The starting design is an antibody Fv modelled against a largely helical surface of putative arginine N-methyltransferase 9-like 2 from Homarus americanus.

Target sequence: MSGRPTAQGAINGKTKASLVTGSQVAQRHLQEFEWCQQRGDIGRSFSHLSLALCILPHLKTQYYTTYLEVFEDWIAKVEENNGFQESMTIFEVALNHYPDSPDLHHLLAKTLSR

Starting design: VH: QVQLQESGPGLVKPSETLSLTCTVSGFPDSGFWHHWVRQAPGKGLEWLGVIDSDGETDYNTPFTSRLTISVDTSKNQFSLKLSSVTAADTAVYYCARVGNAYLGHWGQGTLVTVSS VL: EIVLTQSPDFQSVTPKEKVTITCRASQSVSDYLHWYQQKPDQSPKLLIKHASKLQSGIPSRFSGSGSGTDFTLTINSLEAEDAATYYCQQSKDNPYTFGQGTKLEIK

Modelled complex:
Amino acid sequence: MSGRPTAQGAINGKTKASLVTGSQVAQRHLQEFEWCQQRGDIGRSFSHLSLALCILPHLKTQYYTTYLEVFEDWIAKVEENNGFQESMTIFEVALNHYPDSPDLHHLLAKTLSR
Amino acid sequence: QVQLQESGPGLVKPSETLSLTCTVSGFPDSGFWHHWVRQAPGKGLEWLGVIDSDGETDYNTPFTSRLTISVDTSKNQFSLKLSSVTAADTAVYYCARVGNAYLGHWGQGTLVTVSS
Amino acid sequence: EIVLTQSPDFQSVTPKEKVTITCRASQSVSDYLHWYQQKPDQSPKLLIKHASKLQSGIPSRFSGSGSGTDFTLTINSLEAEDAATYYCQQSKDNPYTFGQGTKLEIK
């Protein structure tokens, strides 16, 4: 398996490499997300994907389905281990990314009815 | 939503190379790990290998000398090449995308028959 | 390589009855054990992930349990549409391996 990517760009190289950009930082979070998905680290998967979408909000539309899948896996893990209050915090994070998501509001309603 | 579709020739002659492409749609990039799995007619599922977005691979041991998996990120495509095929390589070939360490999205599969 | 052994290989069952399929791993896979349903001429469909978590869109009559080496898939009121072959699969280690499959038929 490949090594873990880092957020480091080329700095002060003899070729006058550019500084690390926001797009490069977001791409490194997406690479970490992909690695975490393969390894089954759902908490870090959710964090890396969320950070990439914060940096490059135009990706939100194309990553919506993926975000929901990752969110559902993460919330199931959180509810199993940490209880109701932490799950509400995770819903708040998701709704900050997708405030008008009918899917997230539906999942929230189901969670509250339990 | 993610959709995966395998394509390639359905008939390959013995000793030749089987070549398949998996096209990923619903996402404009190829930033996920993709797996290849096959199933001989009437038989179970057999894992072939995996590729990451950097093109690094891991192959099932019996296939290490014959199998090449590659990625073209500009086309959101993953390819499989299996050389020196025999009738034993006749199968439906699937590509699949990993979720949280599970295979959540599968292509429809494509049957490849190895015959003279 | 982790070998997964399913039981039974085949079962013919009456609608509304409970069905239990087992999967035994040759070594611990923790909860990296997943269940798939495959109907004729279709790709596998994920039912249960991480031993016990129901995939979105899958009917609640399906459930999974177990950890380590012994796992169970349960269908608590079989419906005619559940006639299929069921596979367990581990993702603890490469190579990913599948059980040999369990074919369910409806009487």

Binder residues are labelled heavy or light and numbered sequentially along each chain, not by an antibody scheme. CDR-H1 lies across the target helices bearing Glu34 and Thr66, CDR-H3 reaches target Gln37, Ile42 and Asp73, and light-chain lysines meet target Asp73 and Glu80. Each trial is compared with the baseline, the best design so far. Structures and binding effects alike are computed, so they are informed guesses rather than measurements.

Problem: Light Lys49, a framework residue, forms a salt bridge with target Asp73. Say whether tyrosine in place of this lysine raises predicted binding.

Solution: It doesn't; it lowers it sharply, and the baseline stands. The variant has no reliable pose, but a neutral ring presumably cannot replace a positive charge beside the target's carboxylate.

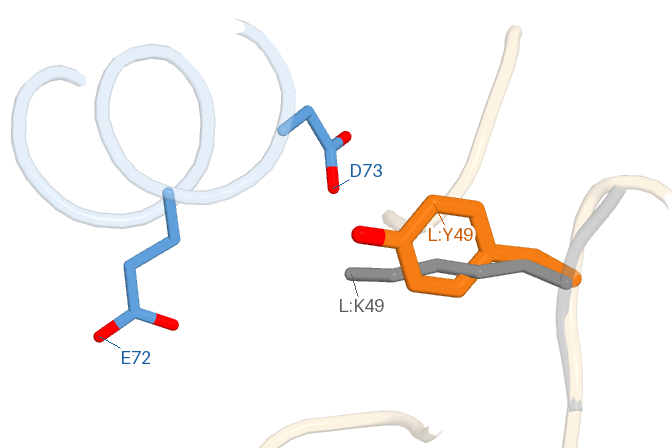
Tyrosine in place of light Lys49, overlaid on the baseline pose near target Glu72 and Asp73, with the old side chain gray, the new one orange and target residues blue. Only one of the repeated predictions is pictured each time, with dashes for its possible hydrogen bonds; only those that persist from model to model count as bonds in the text.

Problem: Heavy Asn100 in CDR-H3 rests against target Gly40 and Ile42. Would I regret ordering tryptophan in its place?

Solution: Probably; predicted binding gets far worse, so asparagine stays. The complex cannot be placed with confidence. The indole may be unable to fit where the small polar amide sits.

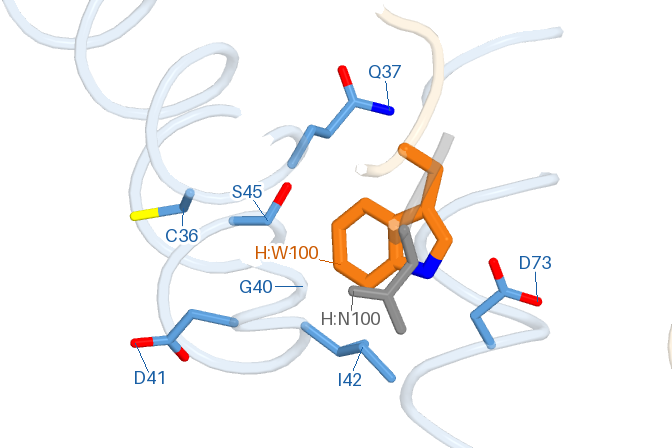
Tryptophan in place of heavy Asn100, near target Gly40, Ile42 and Ser45.

Problem: Suppose the binder has glutamine in place of heavy Asn100, which touches target Gly40 and Ile42, and arginine in place of light Tyr32, which hydrogen-bonds from CDR-L1 to the backbone of target Arg39. What happens?

Solution: Binding is expected to weaken greatly, and neither replacement is kept. The pose is uncertain. A longer amide may fit poorly, or the arginine may repel target Arg39; this trial cannot separate the two.

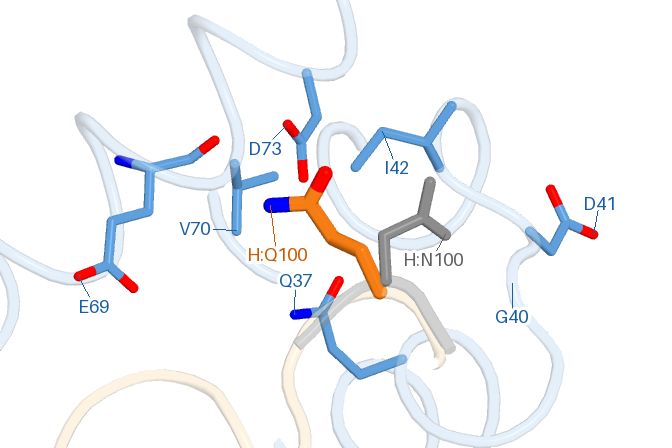
Glutamine in place of heavy Asn100, overlaid on the baseline pose near target Gly40, Ile42 and Asp73.

Problem: Is leucine in place of heavy Asn100, against target Gly40 and Ile42, harmful or helpful?

Solution: Very harmful, the prediction suggests, and it is dropped. No dependable pose emerges. Leucine is fairly close to asparagine in size, which hints that polarity or exact shape matters here.

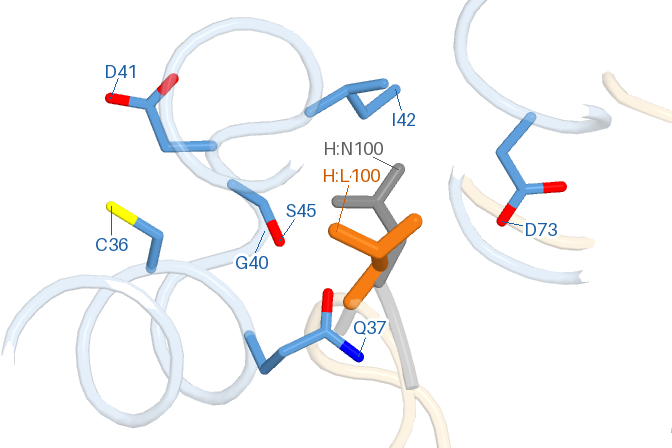
Leucine in place of heavy Asn100, near target Gly40, Ile42 and Ser45.

Problem: Heavy Ser53 in CDR-H2 hydrogen-bonds to target Glu34, while light Ser56 in CDR-L2 grazes target Glu72. Does phenylalanine in place of heavy Ser53, with arginine in place of light Ser56, do anything to binding?

Solution: Not really; the pair is predicted to be neutral, and the baseline stands. The phenylalanine leans on target Gln31, and the arginine forms salt bridges with target Glu72 and Asp103. These gains may merely offset the lost serine hydrogen bond.

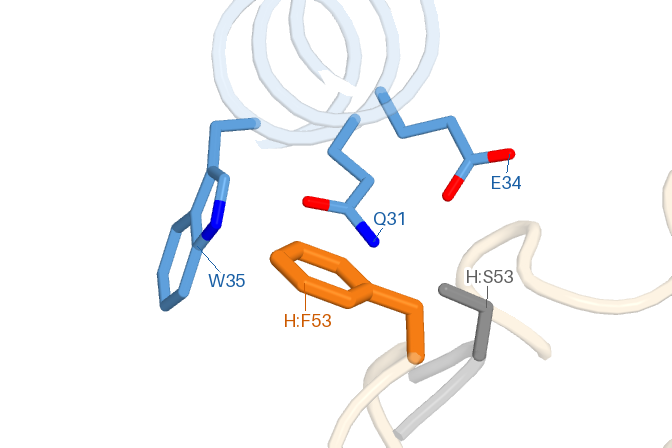
Phenylalanine in place of heavy Ser53, near target Gln31, Glu34 and Trp35.

Problem: Heavy Phe32 in CDR-H1 sits against target Phe33, Tyr63 and Thr66. Say whether histidine in its place raises predicted binding.

Solution: It does, and this becomes the baseline. Histidine still touches target Thr66 and hydrogen-bonds to target Gln37, which phenylalanine's ring cannot do. Elsewhere, heavy Trp33 gains a hydrogen bond to the backbone of target Glu34 and heavy Asn100 to target Ser45, so the benefit may come from a wider resettling. Heavy Asp52, however, now lies close to the like charge of target Glu34.

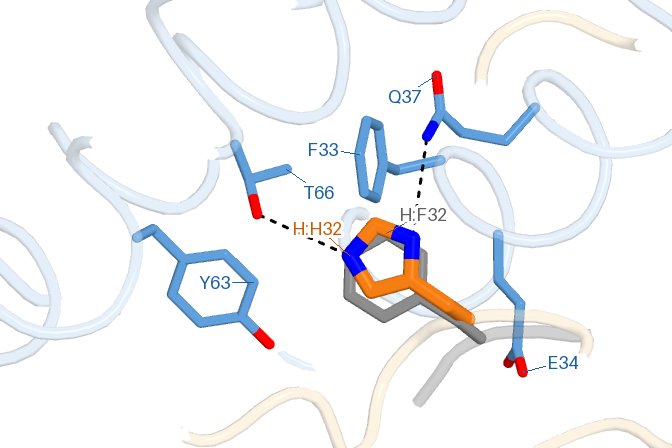
Histidine in place of heavy Phe32, near target Phe33, Gln37, Tyr63 and Thr66.

Problem: Besides its hydrogen bond, heavy Trp33 in CDR-H1 presses on target Glu34 and Gln38, and heavy Asp52 in CDR-H2 neighbours that glutamate. Would I regret ordering phenylalanine in place of heavy Trp33 with asparagine in place of heavy Asp52?

Solution: No, predicted binding improves greatly, and both enter the baseline. The smaller ring lies against target Glu34, Trp35 and Gln38, while the asparagine only brushes target Glu34 and Trp35. Better ring fit and relief of charge repulsion are both plausible, and neither replacement can take sole credit.

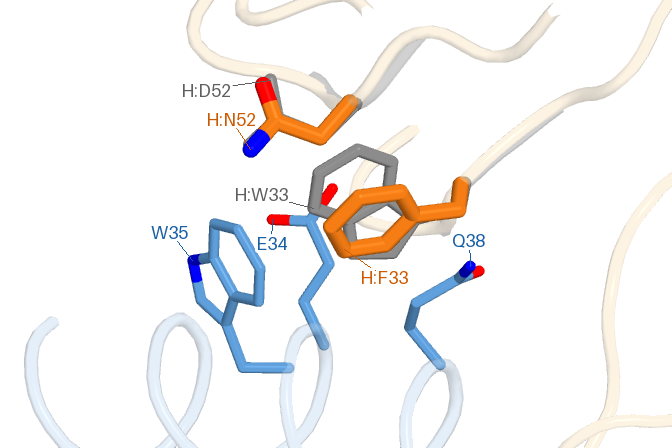
Phenylalanine in place of heavy Trp33 and asparagine in place of heavy Asp52, near target Glu34, Trp35 and Gln38.

Problem: Heavy Phe33 now covers target Glu34, Trp35 and Gln38. Suppose alanine takes its place. What happens to binding?

Solution: It is predicted to weaken, so phenylalanine stays. Alanine reaches only target Gln38, and heavy His35 loses its hydrogen bond to that residue. A methyl group probably leaves this patch underfilled.

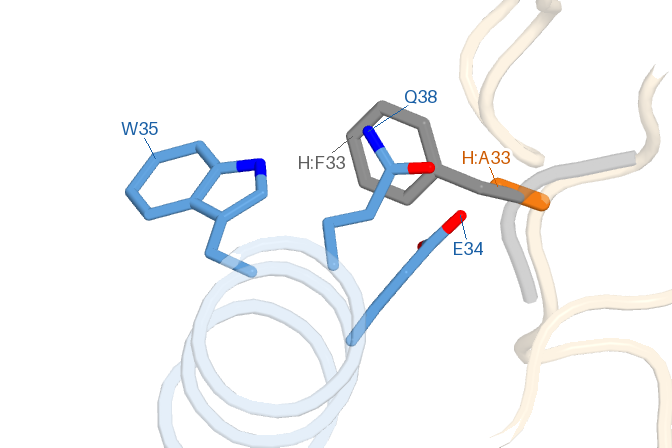
Alanine in place of heavy Phe33, near target Glu34, Trp35 and Gln38.

Problem: Heavy Pro28 in CDR-H1 skims target Gln62, and heavy Phe33 covers target Glu34, Trp35 and Gln38. Is glutamate in place of the proline, with glutamine in place of the phenylalanine, harmful or helpful?

Solution: Strongly harmful, as computed, and both are dropped. The glutamate meets target Gln62 and Tyr63, but the glutamine misses target Trp35. Hydrogen bonds from heavy His32 to target Gln37 and heavy His35 to target Gln38 disappear. Losing the ring, the proline's rigidity or both may unsettle the loop.

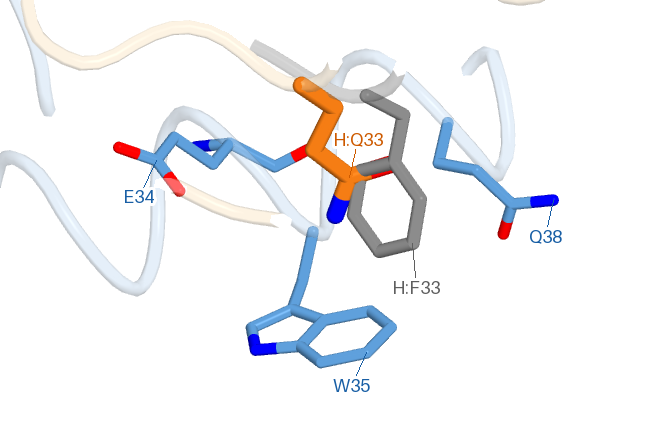
Glutamine in place of heavy Phe33, near target Glu34, Trp35 and Gln38.

Problem: Heavy Asn100 now touches target Ile42 and hydrogen-bonds to target Ser45 and Asp73. Light Tyr96 in CDR-L3 scarcely reaches target Gln38. Does aspartate in place of heavy Asn100, with serine in place of light Tyr96, affect binding at all?

Solution: Yes, it severely weakens predicted binding, and the baseline stands. There is no trustworthy pose. Aspartate would put a negative charge beside target Asp73 and remove a hydrogen-bond donor, though losing the tyrosine may also contribute.

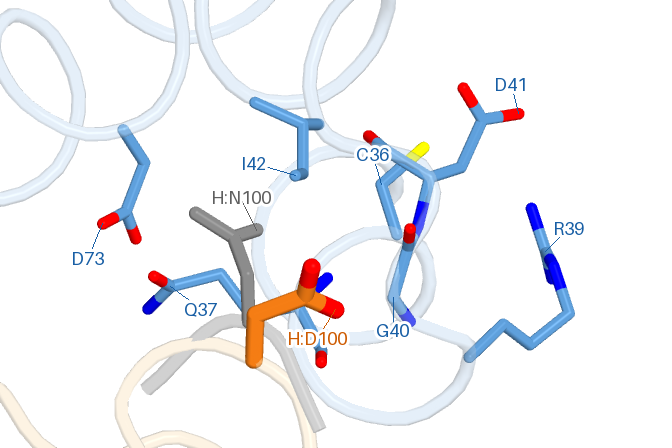
Aspartate in place of heavy Asn100, overlaid on the baseline pose near target Asp41, Ile42 and Asp73.

Problem: Heavy His32 hydrogen-bonds to target Gln37 and, through its backbone, to target Glu34. Say whether phenylalanine in its place raises predicted binding in the current baseline.

Solution: It doesn't; modelled binding is about flat, and histidine stays. Phenylalanine keeps the backbone bond and trades the side-chain bond for packing against target Phe33 and Thr66. Histidine's earlier advantage seems to depend on its neighbours, since heavy positions 33 and 52 have changed.

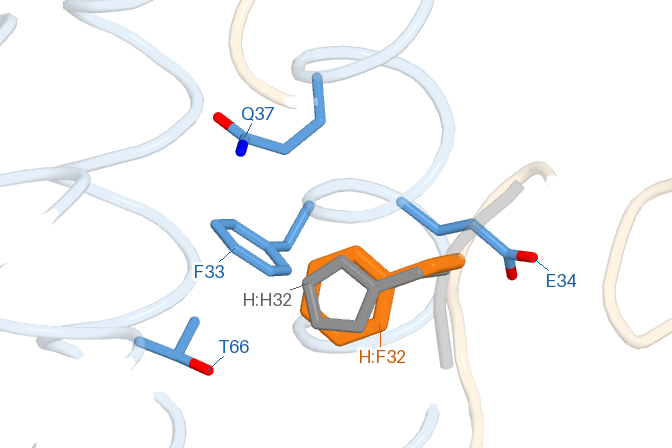
Phenylalanine in place of heavy His32, near target Phe33, Glu34, Gln37 and Thr66.

Problem: Heavy Tyr102 in CDR-H3 lies against target Asp73 and hydrogen-bonds to it. Would I regret ordering arginine in its place?

Solution: Probably; predicted binding gets much worse, so tyrosine stays. Despite its complementary charge, arginine hardly contacts target Asp73, and heavy His32 loses its bond to target Gln37. Charge apparently cannot substitute for a well-placed ring and hydroxyl.

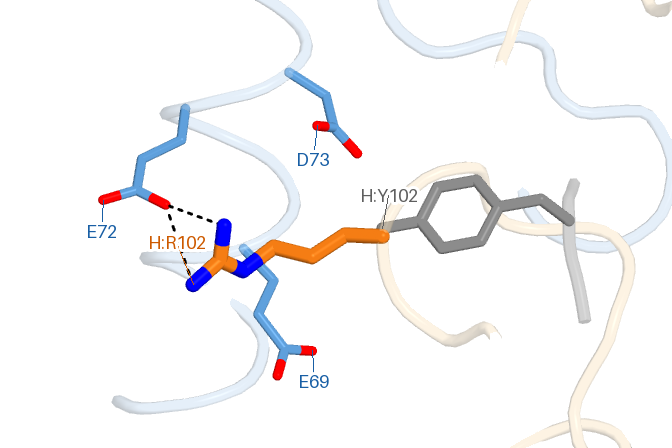
Arginine in place of heavy Tyr102, with the baseline overlaid on the new pose near target Glu69, Glu72 and Asp73.

Problem: Suppose the binder has tyrosine in place of heavy His32, which bonds to target Glu34 and Gln37, and lysine in place of light Ser56, which grazes target Glu72. What happens?

Solution: Little change in binding is predicted, and neither is kept. Tyrosine retains the backbone bond to target Glu34, rests on target Phe33 and Thr66, and hydrogen-bonds to the latter. Lysine forms a salt bridge with target Glu72. Heavy Asp29 slips off target Gln62, so gains and losses may cancel.

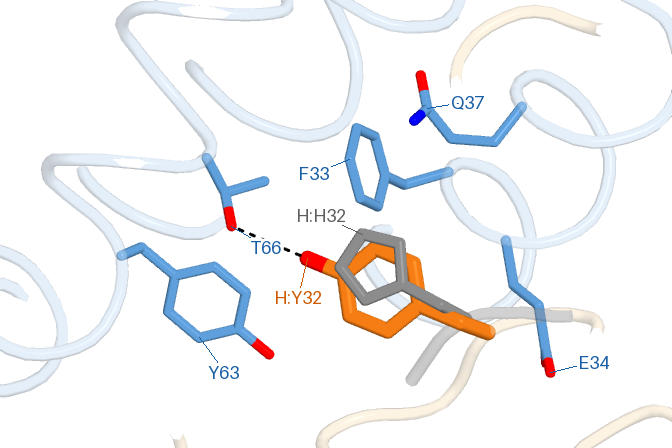
Tyrosine in place of heavy His32, near target Phe33, Glu34, Gln37 and Thr66.

Problem: Is leucine in place of heavy Phe33, the ring over target Glu34, Trp35 and Gln38, harmful or helpful?

Solution: Very harmful, by prediction, and it is dropped. Leucine touches the same residues, but nearby hydrogen bonds shift: heavy His32 exchanges target Gln37 for Thr66, and the backbone of heavy Ser53 releases target Glu34. A branched side chain may seat the loops differently from a flat ring, though the contacts do not clearly explain why it costs more than alanine.

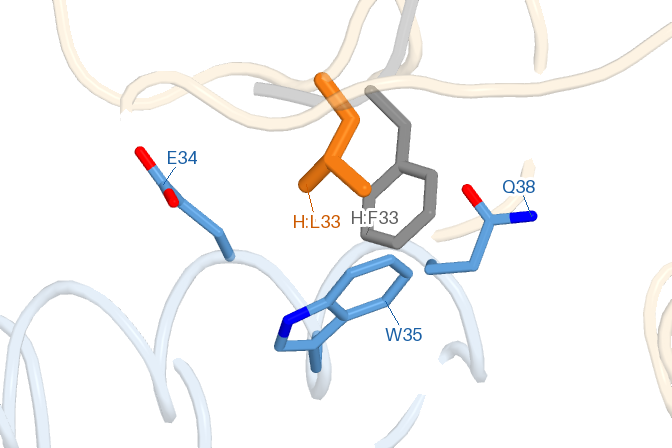
Leucine in place of heavy Phe33, near target Glu34, Trp35 and Gln38.

Problem: Does asparagine in place of heavy Tyr102, the packing and hydrogen-bonding partner of target Asp73, do anything to binding?

Solution: Yes, it weakens computed binding greatly, and tyrosine stays. The pose is unresolved. Asparagine can donate hydrogen bonds, but presumably lacks the ring's reach and packing surface.

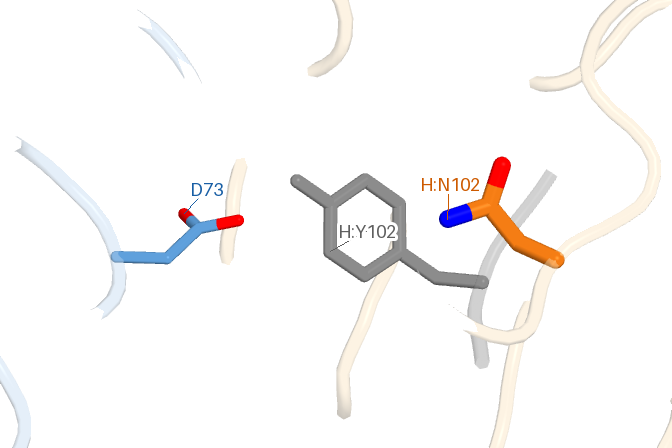
Asparagine in place of heavy Tyr102, shown with target Asp73.

Problem: Say whether histidine in place of heavy Phe33, against target Glu34, Trp35 and Gln38, raises predicted binding.

Solution: It doesn't; it lowers it, and the baseline stands. Histidine keeps those contacts and adds a hydrogen bond to target Glu34, while heavy His32 loses its bond to target Gln37. The flat ring may partly mimic phenylalanine, with the new bond failing to repay the cost of burying polar atoms.

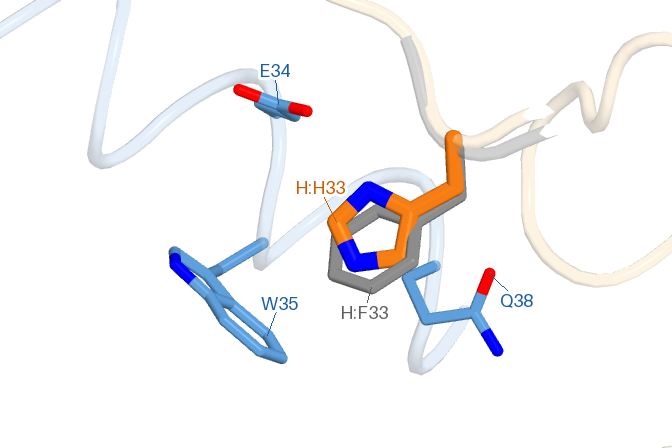
Histidine in place of heavy Phe33, near target Glu34, Trp35 and Gln38.

Problem: Heavy Tyr102 bonds to target Asp73, and light Asn94 in CDR-L3 just brushes target Gln38. Would I regret ordering asparagine in place of heavy Tyr102 with serine in place of light Asn94?

Solution: Probably; predicted binding is far worse, and neither is kept. Again no reliable pose emerges. The heavy-chain replacement causes a large predicted loss alone, and the serine evidently does not rescue it.

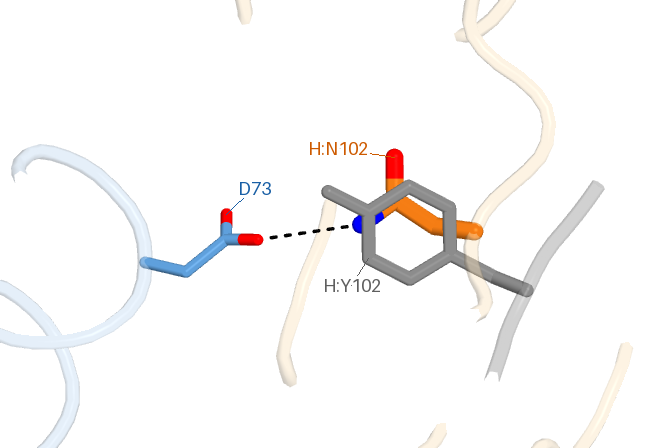
Asparagine in place of heavy Tyr102 in the paired variant, shown with target Asp73.

Problem: Heavy Asp29 in CDR-H1 contacts target Gln62 and Tyr63 and hydrogen-bonds to target Thr66. Suppose glutamine takes its place. What happens to binding?

Solution: Little change is expected, and aspartate stays. Glutamine makes no consistent target contact, while heavy Pro28 settles against target Gln62. Either that compensates or the aspartate's contacts contribute little.

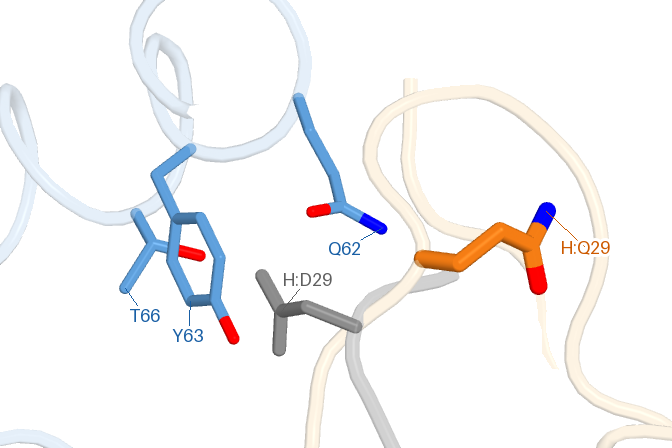
Glutamine in place of heavy Asp29, near target Gln62, Tyr63 and Thr66.

The best design of the series carries histidine in place of heavy Phe32, phenylalanine in place of heavy Trp33 and asparagine in place of heavy Asp52. It is predicted to bind far better than the start, with a confidently modelled interface.

Final design: VH: QVQLQESGPGLVKPSETLSLTCTVSGFPDSGHFHHWVRQAPGKGLEWLGVINSDGETDYNTPFTSRLTISVDTSKNQFSLKLSSVTAADTAVYYCARVGNAYLGHWGQGTLVTVSS VL: EIVLTQSPDFQSVTPKEKVTITCRASQSVSDYLHWYQQKPDQSPKLLIKHASKLQSGIPSRFSGSGSGTDFTLTINSLEAEDAATYYCQQSKDNPYTFGQGTKLEIK

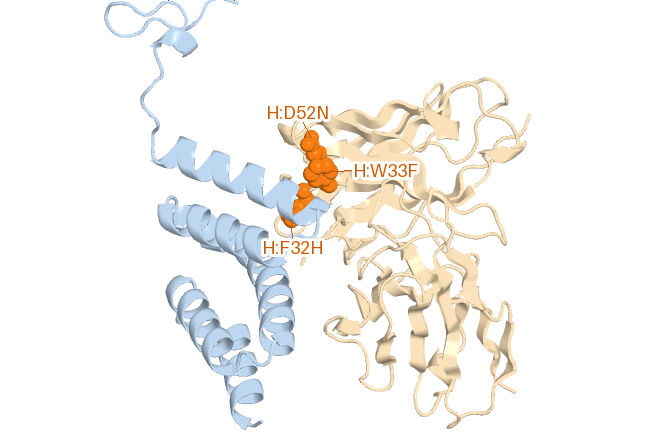
The whole final complex, with the target pale blue, the binder pale orange and side chains that differ from the start as orange spheres.

Against this target, the predictions favor phenylalanine at heavy 33 over target Glu34, Trp35 and Gln38, together with a neutral asparagine at heavy 52. Around target Asp73, they favor a short neutral amide at heavy 100, tyrosine's ring and hydroxyl at heavy 102, and a positive lysine at light 49. Heavy 32 suits histidine, although other aromatic rings perform similarly in the final setting. Heavy 29 tolerates glutamine, and variants adding a salt bridge from light 56 show no net gain.

The predictions argue against small, branched or polar side chains at heavy 33, bulky or hydrophobic ones at heavy 100, and giving up heavy Tyr102 or light Lys49. Acidic residues beside target Glu34 or Asp73 also look unfavorable, though that evidence comes from paired replacements. Acidic as this surface is, modelled binding appears to reward shape and well-placed hydrogen bonds more than extra positive charge.